# Recognition of a YchJ-like domain by a helical minibinder

The target, a YchJ-like middle NTF2-like domain-containing protein from Gammaproteobacteria: MLCPCGSSLSFNACCQLYITQQVLAKTPELLMRSRFSAYATKNGQYIFETYGTAQRLKQSINEIQSWADECSWIALTIHHSDETTVEFSAYYIVDNTLCELREKSNFTMEQNQWRYIDGQIIVHNEIRKVNRNDLCPCNNYPTAWSVKKGKKFKHCCAK

The starting binder, of 64 residues: METREELIRRIAEAYENGEMTAEDAAEITSEDLQEIVRYLIEQGASVNPLAFFLGLRRLRRQQQ

Backbone model:
Amino acid sequence: MLCPCGSSLSFNACCQLYITQQVLAKTPELLMRSRFSAYATKNGQYIFETYGTAQRLKQSINEIQSWADECSWIALTIHHSDETTVEFSAYYIVDNTLCELREKSNFTMEQNQWRYIDGQIIVHNEIRKVNRNDLCPCNNYPTAWSVKKGKKFKHCCAK
Amino acid sequence: METREELIRRIAEAYENGEMTAEDAAEITSEDLQEIVRYLIEQGASVNPLAFFLGLRRLRRQQQ
């Protein structure tokens, strides 16, 4: 399968390497791509472990896992990144509502590993309801991992 | 009687203290989300906006 992060690489040649800790993400952008892919592949442990040390103490792995499980993760668009920040839009479906979260996220280096700290909301949009028989929303976004398939939501990102 | 700024501060403090209620979650608008998160970060907290929103959504559903 193509990587959820929208790189156009296969998952096993992209974010899976970071999620299985075979390779360290060398930039905030790569870490953000790997965290989105971890949400999309329901890996709450990786999301938990990539928080900053202080921030991790306030997190629950079970809660992160339930949030990953509760949503369908549709697409990631990177708008801008610099040495310590990434501005992105994450598109996801919760309770049949397609949402966009656009966030400017802060990252820091701890022990030679990039960590997610927090982020400012640029916008949070509840775009529209999505029915299981609708064309999957991933076909409408430039970084969508299933853009070429034209499948219904129930046979695509709802799976 | 409560100003918008007072609402933002009250909700942010409830969130930080783990004391947010379903009623609190129901009072805030989409525009308030941005300002609450900004206020929290400016006060030295760290907030993941996704976790904040999904948590609010979960609280709202508990009223049902």

The site combined helices and strands. The binder's third helix lay along the target's strand from Asp118 to Ile121, and a loop led into the fourth helix, which met target Tyr39, Trp67, Trp73, Tyr92 and Leu101. All structures and binding effects described here were computed, not measured. Each variant was compared with its parent, the best design at that point.

## The two contact helices

The binder was modified by L54I, and its predicted affinity fell. Leucine in the fourth helix had rested against target Trp67 and Cys71, whereas isoleucine kept Trp67 but exchanged Cys71 for Val94. Branching nearer the backbone probably suited this space, and the helix, less well.

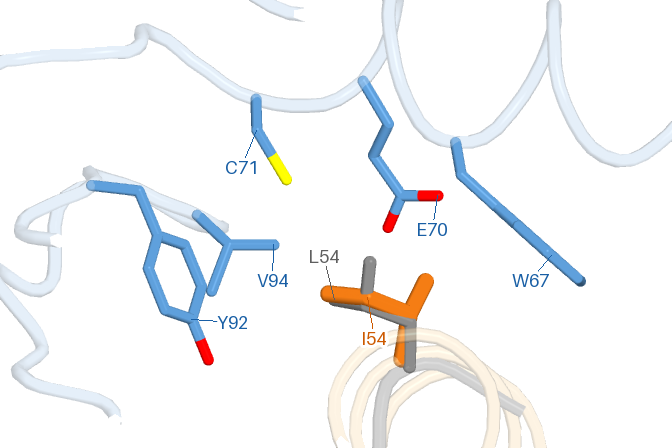
L54I beside target Trp67, Cys71 and Val94, with the old side chain gray, the new one orange and target residues blue. Throughout, dashed lines are the polar contacts of just the one model drawn; the text counts only contacts that most of the models share.

Once L33Q was introduced, the modelled interaction remained about the same. Both side chains only grazed target Ile121 from the third helix, so there was apparently little to lose. The parent was retained.

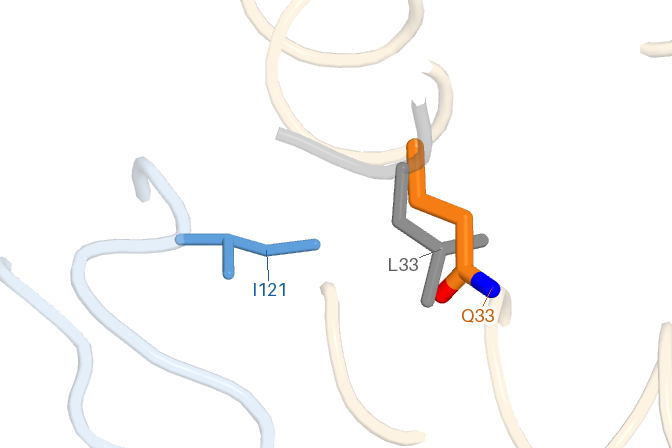
L33Q near target Ile121.

Q34K+I41L+N48D gave a binder predicted to be tighter than its parent. In the third helix, Lys34 stayed against target Ile121 but hydrogen-bonded to the backbone of Ile122, where glutamine had bonded to that of Ile121. Leu41 retained target Asp118 and Gln120 while releasing Gly119. In the loop, Asp48 kept asparagine's hydrogen bond to target Tyr51 and added one to Tyr116. A carboxylate accepts bonds well from tyrosine hydroxyls, which may have offset repulsion from nearby target Glu103. No mutation could be credited alone, and all three passed into the new parent.

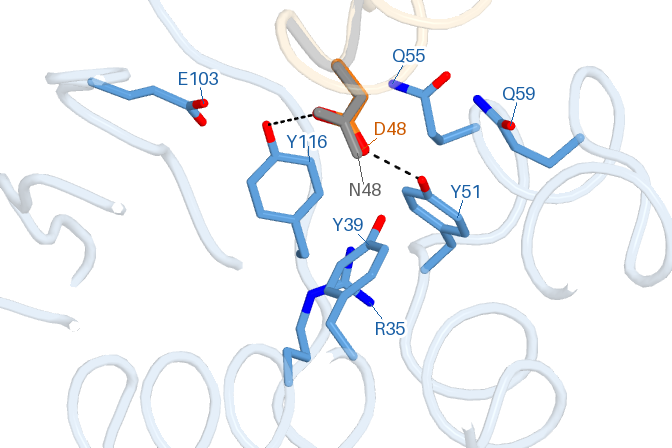
N48D among target Tyr51, Glu103 and Tyr116.

The prediction for V37A was a loss. Alanine still touched target Ile121 from the third helix, but with two fewer methyl groups it presumably covered that hydrophobic side chain less fully. Binder Phe53 also shifted from target Tyr92 toward Leu101 and Ile121.

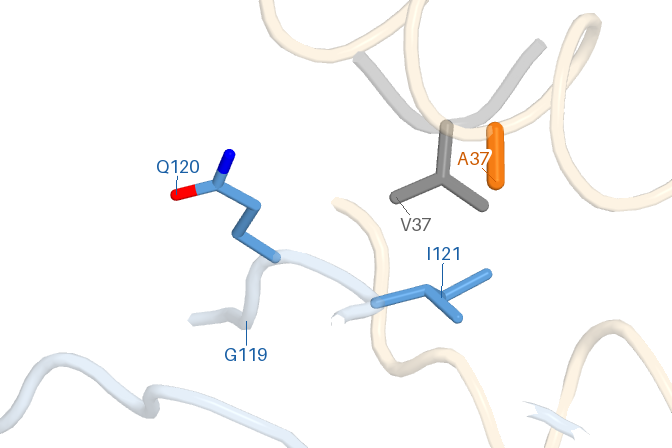
V37A beside target Gly119, Gln120 and Ile121.

## The loop and the aromatic surface

For the binder carrying A51L, computed association was on par with the parent's. Alanine in the fourth helix had touched target Trp67, and leucine reached Tyr51 as well. The extra bulk fitted without evident benefit and was not kept.

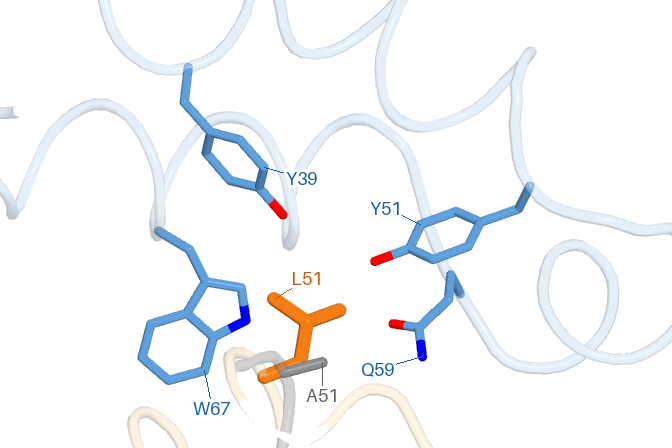
A51L near target Tyr51 and Trp67.

With K34L+V47W+G55M, predicted affinity fell sharply. Leu34 could not replace lysine's hydrogen bond to the target backbone and scarcely reached Ile121. In the loop, Trp47 preserved valine's backbone pairing with target Gly119, adding another bond there and contact with Ile121. Met55, like glycine, merely brushed target Trp67. Binder Leu41 and Phe53 lost target Asp118 and Tyr92, respectively, suggesting that the new contacts came at the expense of the surrounding fit.

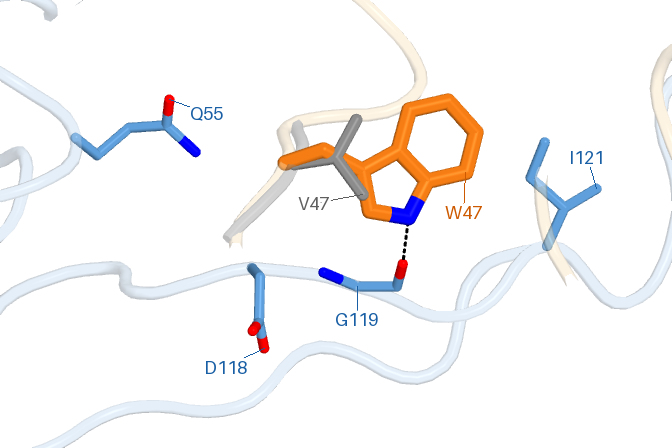
V47W near target Asp118, Gly119 and Ile121.

After A51I was introduced, the modelled interaction was essentially unaltered. Isoleucine met target Trp67 as alanine had, while binder Asp48 lost its bond to target Tyr116 and binder Arg58 gained one to target Ser66. Position 51 again seemed to tolerate a larger aliphatic group without rewarding it.

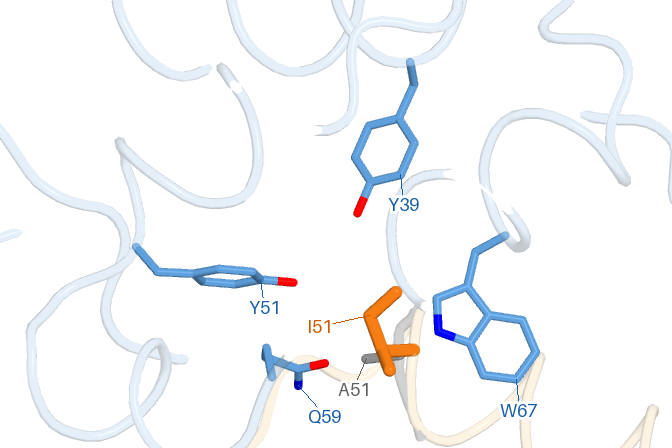
A51I near target Tyr51 and Trp67.

E16R+V37Y+D48M produced a binder predicted to be much looser than the parent. The charge reversal in the first helix removed a salt bridge to target Lys58, while Tyr37 kept valine's contact with target Ile121. Met48 lay against target Tyr51 and Gln55 but made neither of aspartate's hydrogen bonds. Losing those bonds was a plausible cause, although it could not be separated from the other changes.

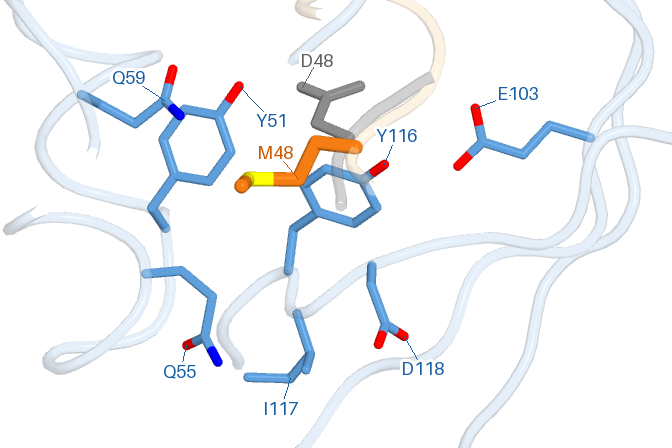
D48M among target Tyr51, Gln55 and Tyr116.

## The charged rim and the center

The computed result for E16D+K34M+R58M was a loss. Asp16 preserved the salt bridge to target Lys58. Met34 stayed on target Ile121 without bonding to the backbone of Ile122, and Met58, in the fourth helix, traded arginine's salt bridge with target Glu70 for contact with Trp67. Two polar interactions had disappeared, and either might have contributed.

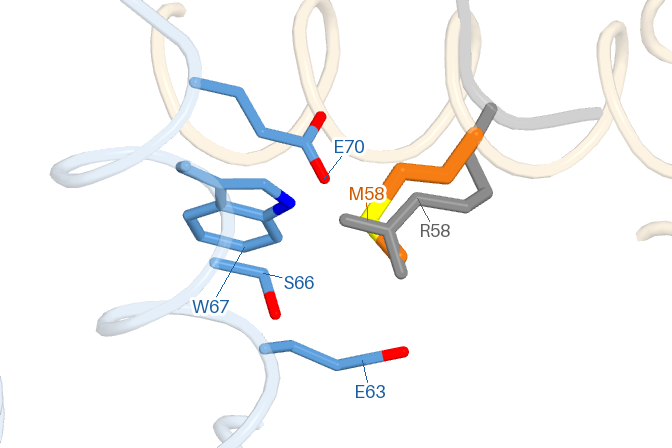
R58M near target Ser66, Trp67 and Glu70.

For L50R+L54P+R58M, predicted association was strongly disfavored. No reliable bound arrangement emerged, so the explanation rested on the parent's structure. There, Leu50 nestled among target Tyr39, Trp73, Tyr92 and Leu101, an unpromising place for a charge. Proline probably disturbed the fourth helix where Leu54 had met target Trp67 and Cys71, and Met58 could not form a salt bridge to target Glu70.

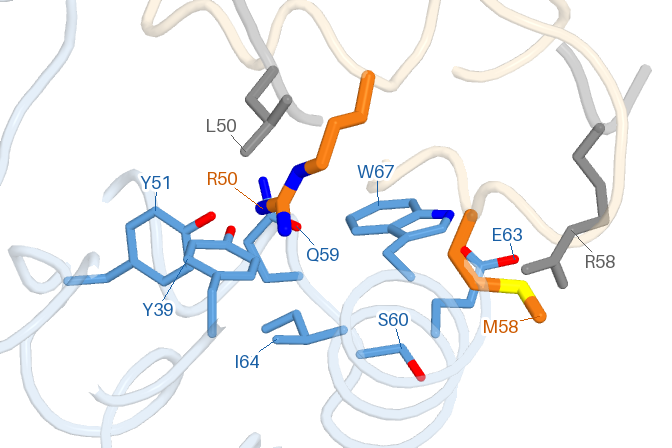
L50R and R58M laid onto the parent's pose, with target Tyr39, Glu63 and Trp67.

When the binder was modified by L33F+D48E+F53S, its expected affinity fell. Phe33 touched target Ile121 and His124, as leucine did in this parent. The longer Glu48 kept the bond to target Tyr51 and reached Arg35 and Tyr39, but no longer bonded to Tyr116. Ser53 hydrogen-bonded to target His124 yet lacked the ring that had lain against Tyr92 and His124. The new polar contacts may not have repaid that lost packing.

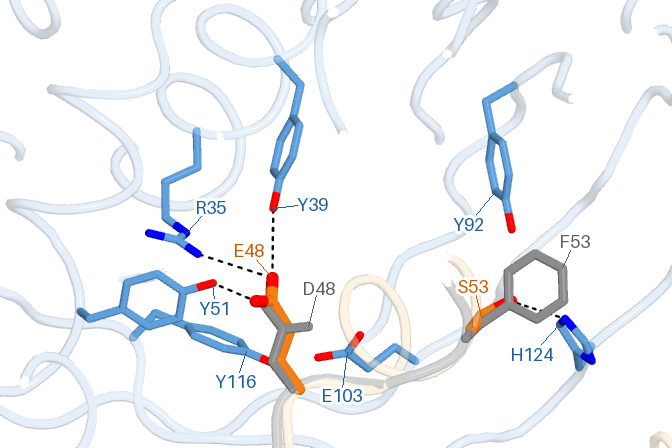
D48E and F53S with target Arg35, Tyr39, Tyr51, Tyr92 and His124.

Once D48Y+P49Y+R61E was introduced, the modelled interaction weakened greatly, and the binder could not be placed with confidence. In the parent, Asp48 bonded to two target tyrosines, and Pro49 began the fourth helix against target Leu101, Glu103, Gly119 and Ile121. Two large rings probably overcrowded this junction. Glu61 also put a negative charge where arginine had paired with target Asp95.

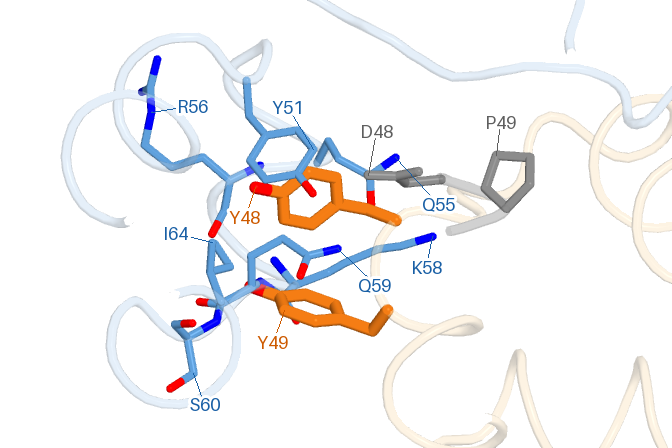
D48Y and P49Y laid onto the parent's pose, with target Tyr51, Gln55 and Gln59.

E16Q+S46V+R58W yielded a binder predicted to be about as tight as the parent. Gln16 and Trp58 made no lasting target contacts, abandoning the salt bridges to target Lys58 and Glu70. In the loop, Val46 kept serine's backbone bond to target Lys58 but exchanged the hydrogen bond to Asp118 for packing on Ala54 and Gln55. Either the two bridges mattered little or valine compensated for them. The parent was unchanged.

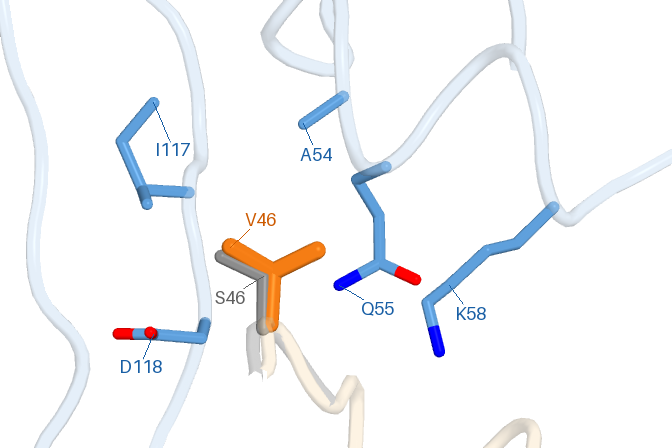
S46V near target Ala54, Gln55, Lys58 and Asp118.

## The strands and adjoining loop

The prediction for L41E+D48V+P49N was a large loss. Glu41 left target Asp118 and Gln120, perhaps repelled by the aspartate, and only skimmed Gly119. Val48 touched target Trp67 in place of the two tyrosines. Asn49 bonded to target Glu103 and the Gly119 backbone but lost proline's contact with Leu101. Binder Val47 also lost its backbone pairing with target Gly119, suggesting that the loop had been unseated.

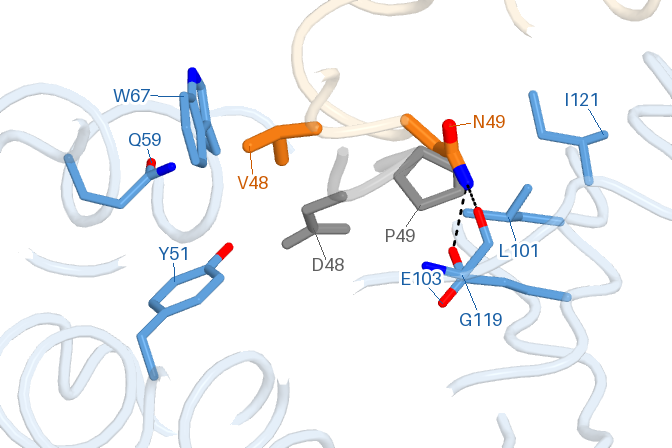
P49N and D48V with target Trp67, Leu101, Glu103 and Gly119.

For the binder carrying F53H, computed association was favored over the parent's. Histidine preserved phenylalanine's packing against target Tyr92 and His124 and added a hydrogen bond to Tyr92. Nearby, binder Ser30 gained a bond to target His124, and binder Leu54 reached target Trp73. A polar ring apparently suited these partly polar aromatic neighbors, supplying the shape that serine had lacked along with a bonding group. This variant became the parent.

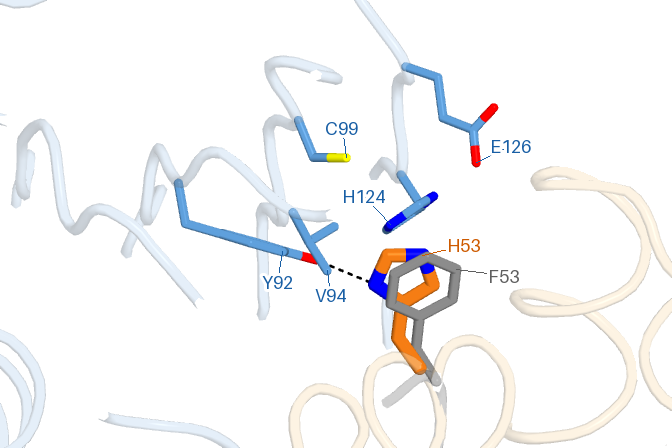
F53H beside target Tyr92 and His124.

With A45G, predicted affinity held steady. The loop alanine had made only glancing contact with target Lys58 and Asp118, and glycine still brushed Asp118. The methyl group seemed to contribute little, and the mutation was not carried forward.

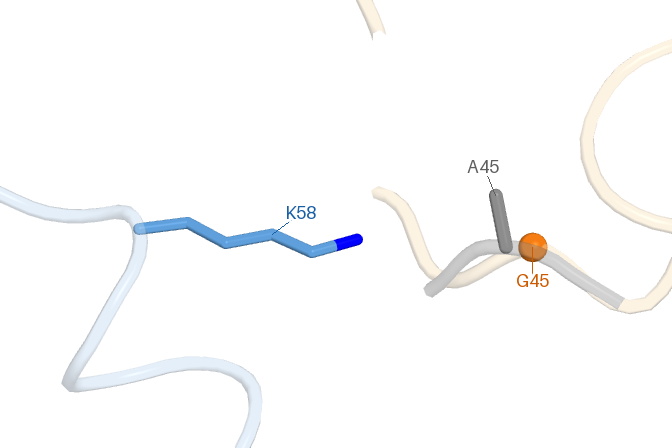
A45G near target Lys58.

After E19R+L33Q+G55T was introduced, the modelled interaction stayed much as before. Loop position 19 had no persistent target contact with either charge. Gln33 loosened leucine's contact with target Ile121 and His124, and Thr55, like glycine, hardly reached target Trp67. These positions appeared peripheral, and the parent remained.

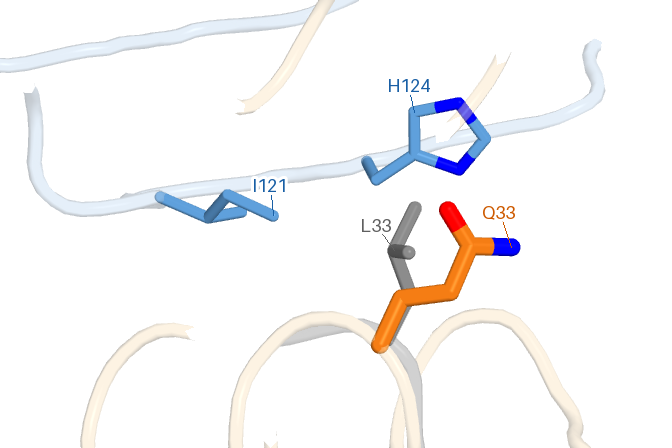
L33Q near target Ile121 and His124.

## What the site favored

The best design carried Q34K+I41L+N48D+F53H and was predicted, with a confidently modelled interface, to bind better than the starting binder.

Its sequence: METREELIRRIAEAYENGEMTAEDAAEITSEDLKEIVRYLLEQGASVDPLAFHLGLRRLRRQQQ

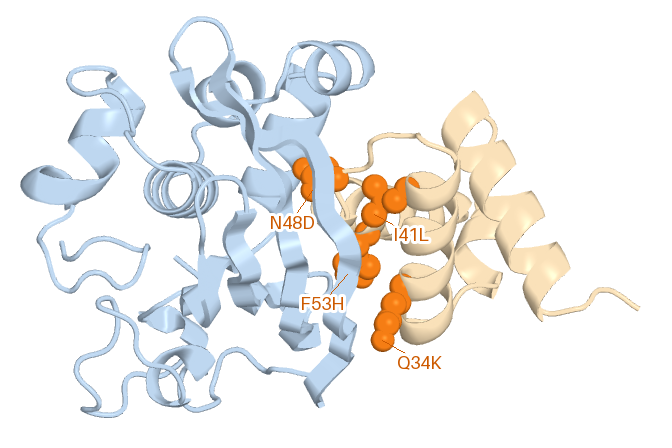
The final complex, with the target pale blue, the binder pale orange and side chains that differ from the start as orange spheres.

The predictions favored a hydrophobic center with well-placed hydrogen bonds around it. Single mutations gave the clearest evidence: binder position 54 preferred leucine to isoleucine beside target Trp67, position 37 preferred valine to alanine over target Ile121, and position 53 preferred histidine to phenylalanine against target Tyr92.

Combined mutations supported, less directly, keeping binder Pro49 and Leu50 against target Leu101 and its neighbors, Asp48 between the hydroxyls of target Tyr51 and Tyr116, and Lys34, Leu41 and the Val47 backbone along the target strand. Binder positions 33, 45 and 51 tolerated the individual changes tried, and the salt bridges from positions 16 and 58 could be given up in at least one combination.

The computed losses argued against charge at binder position 50, proline within the fourth helix, large rings at positions 47 to 49, acids facing target Asp95 or Asp118, and replacement of Asp48, although each was seen only alongside other mutations.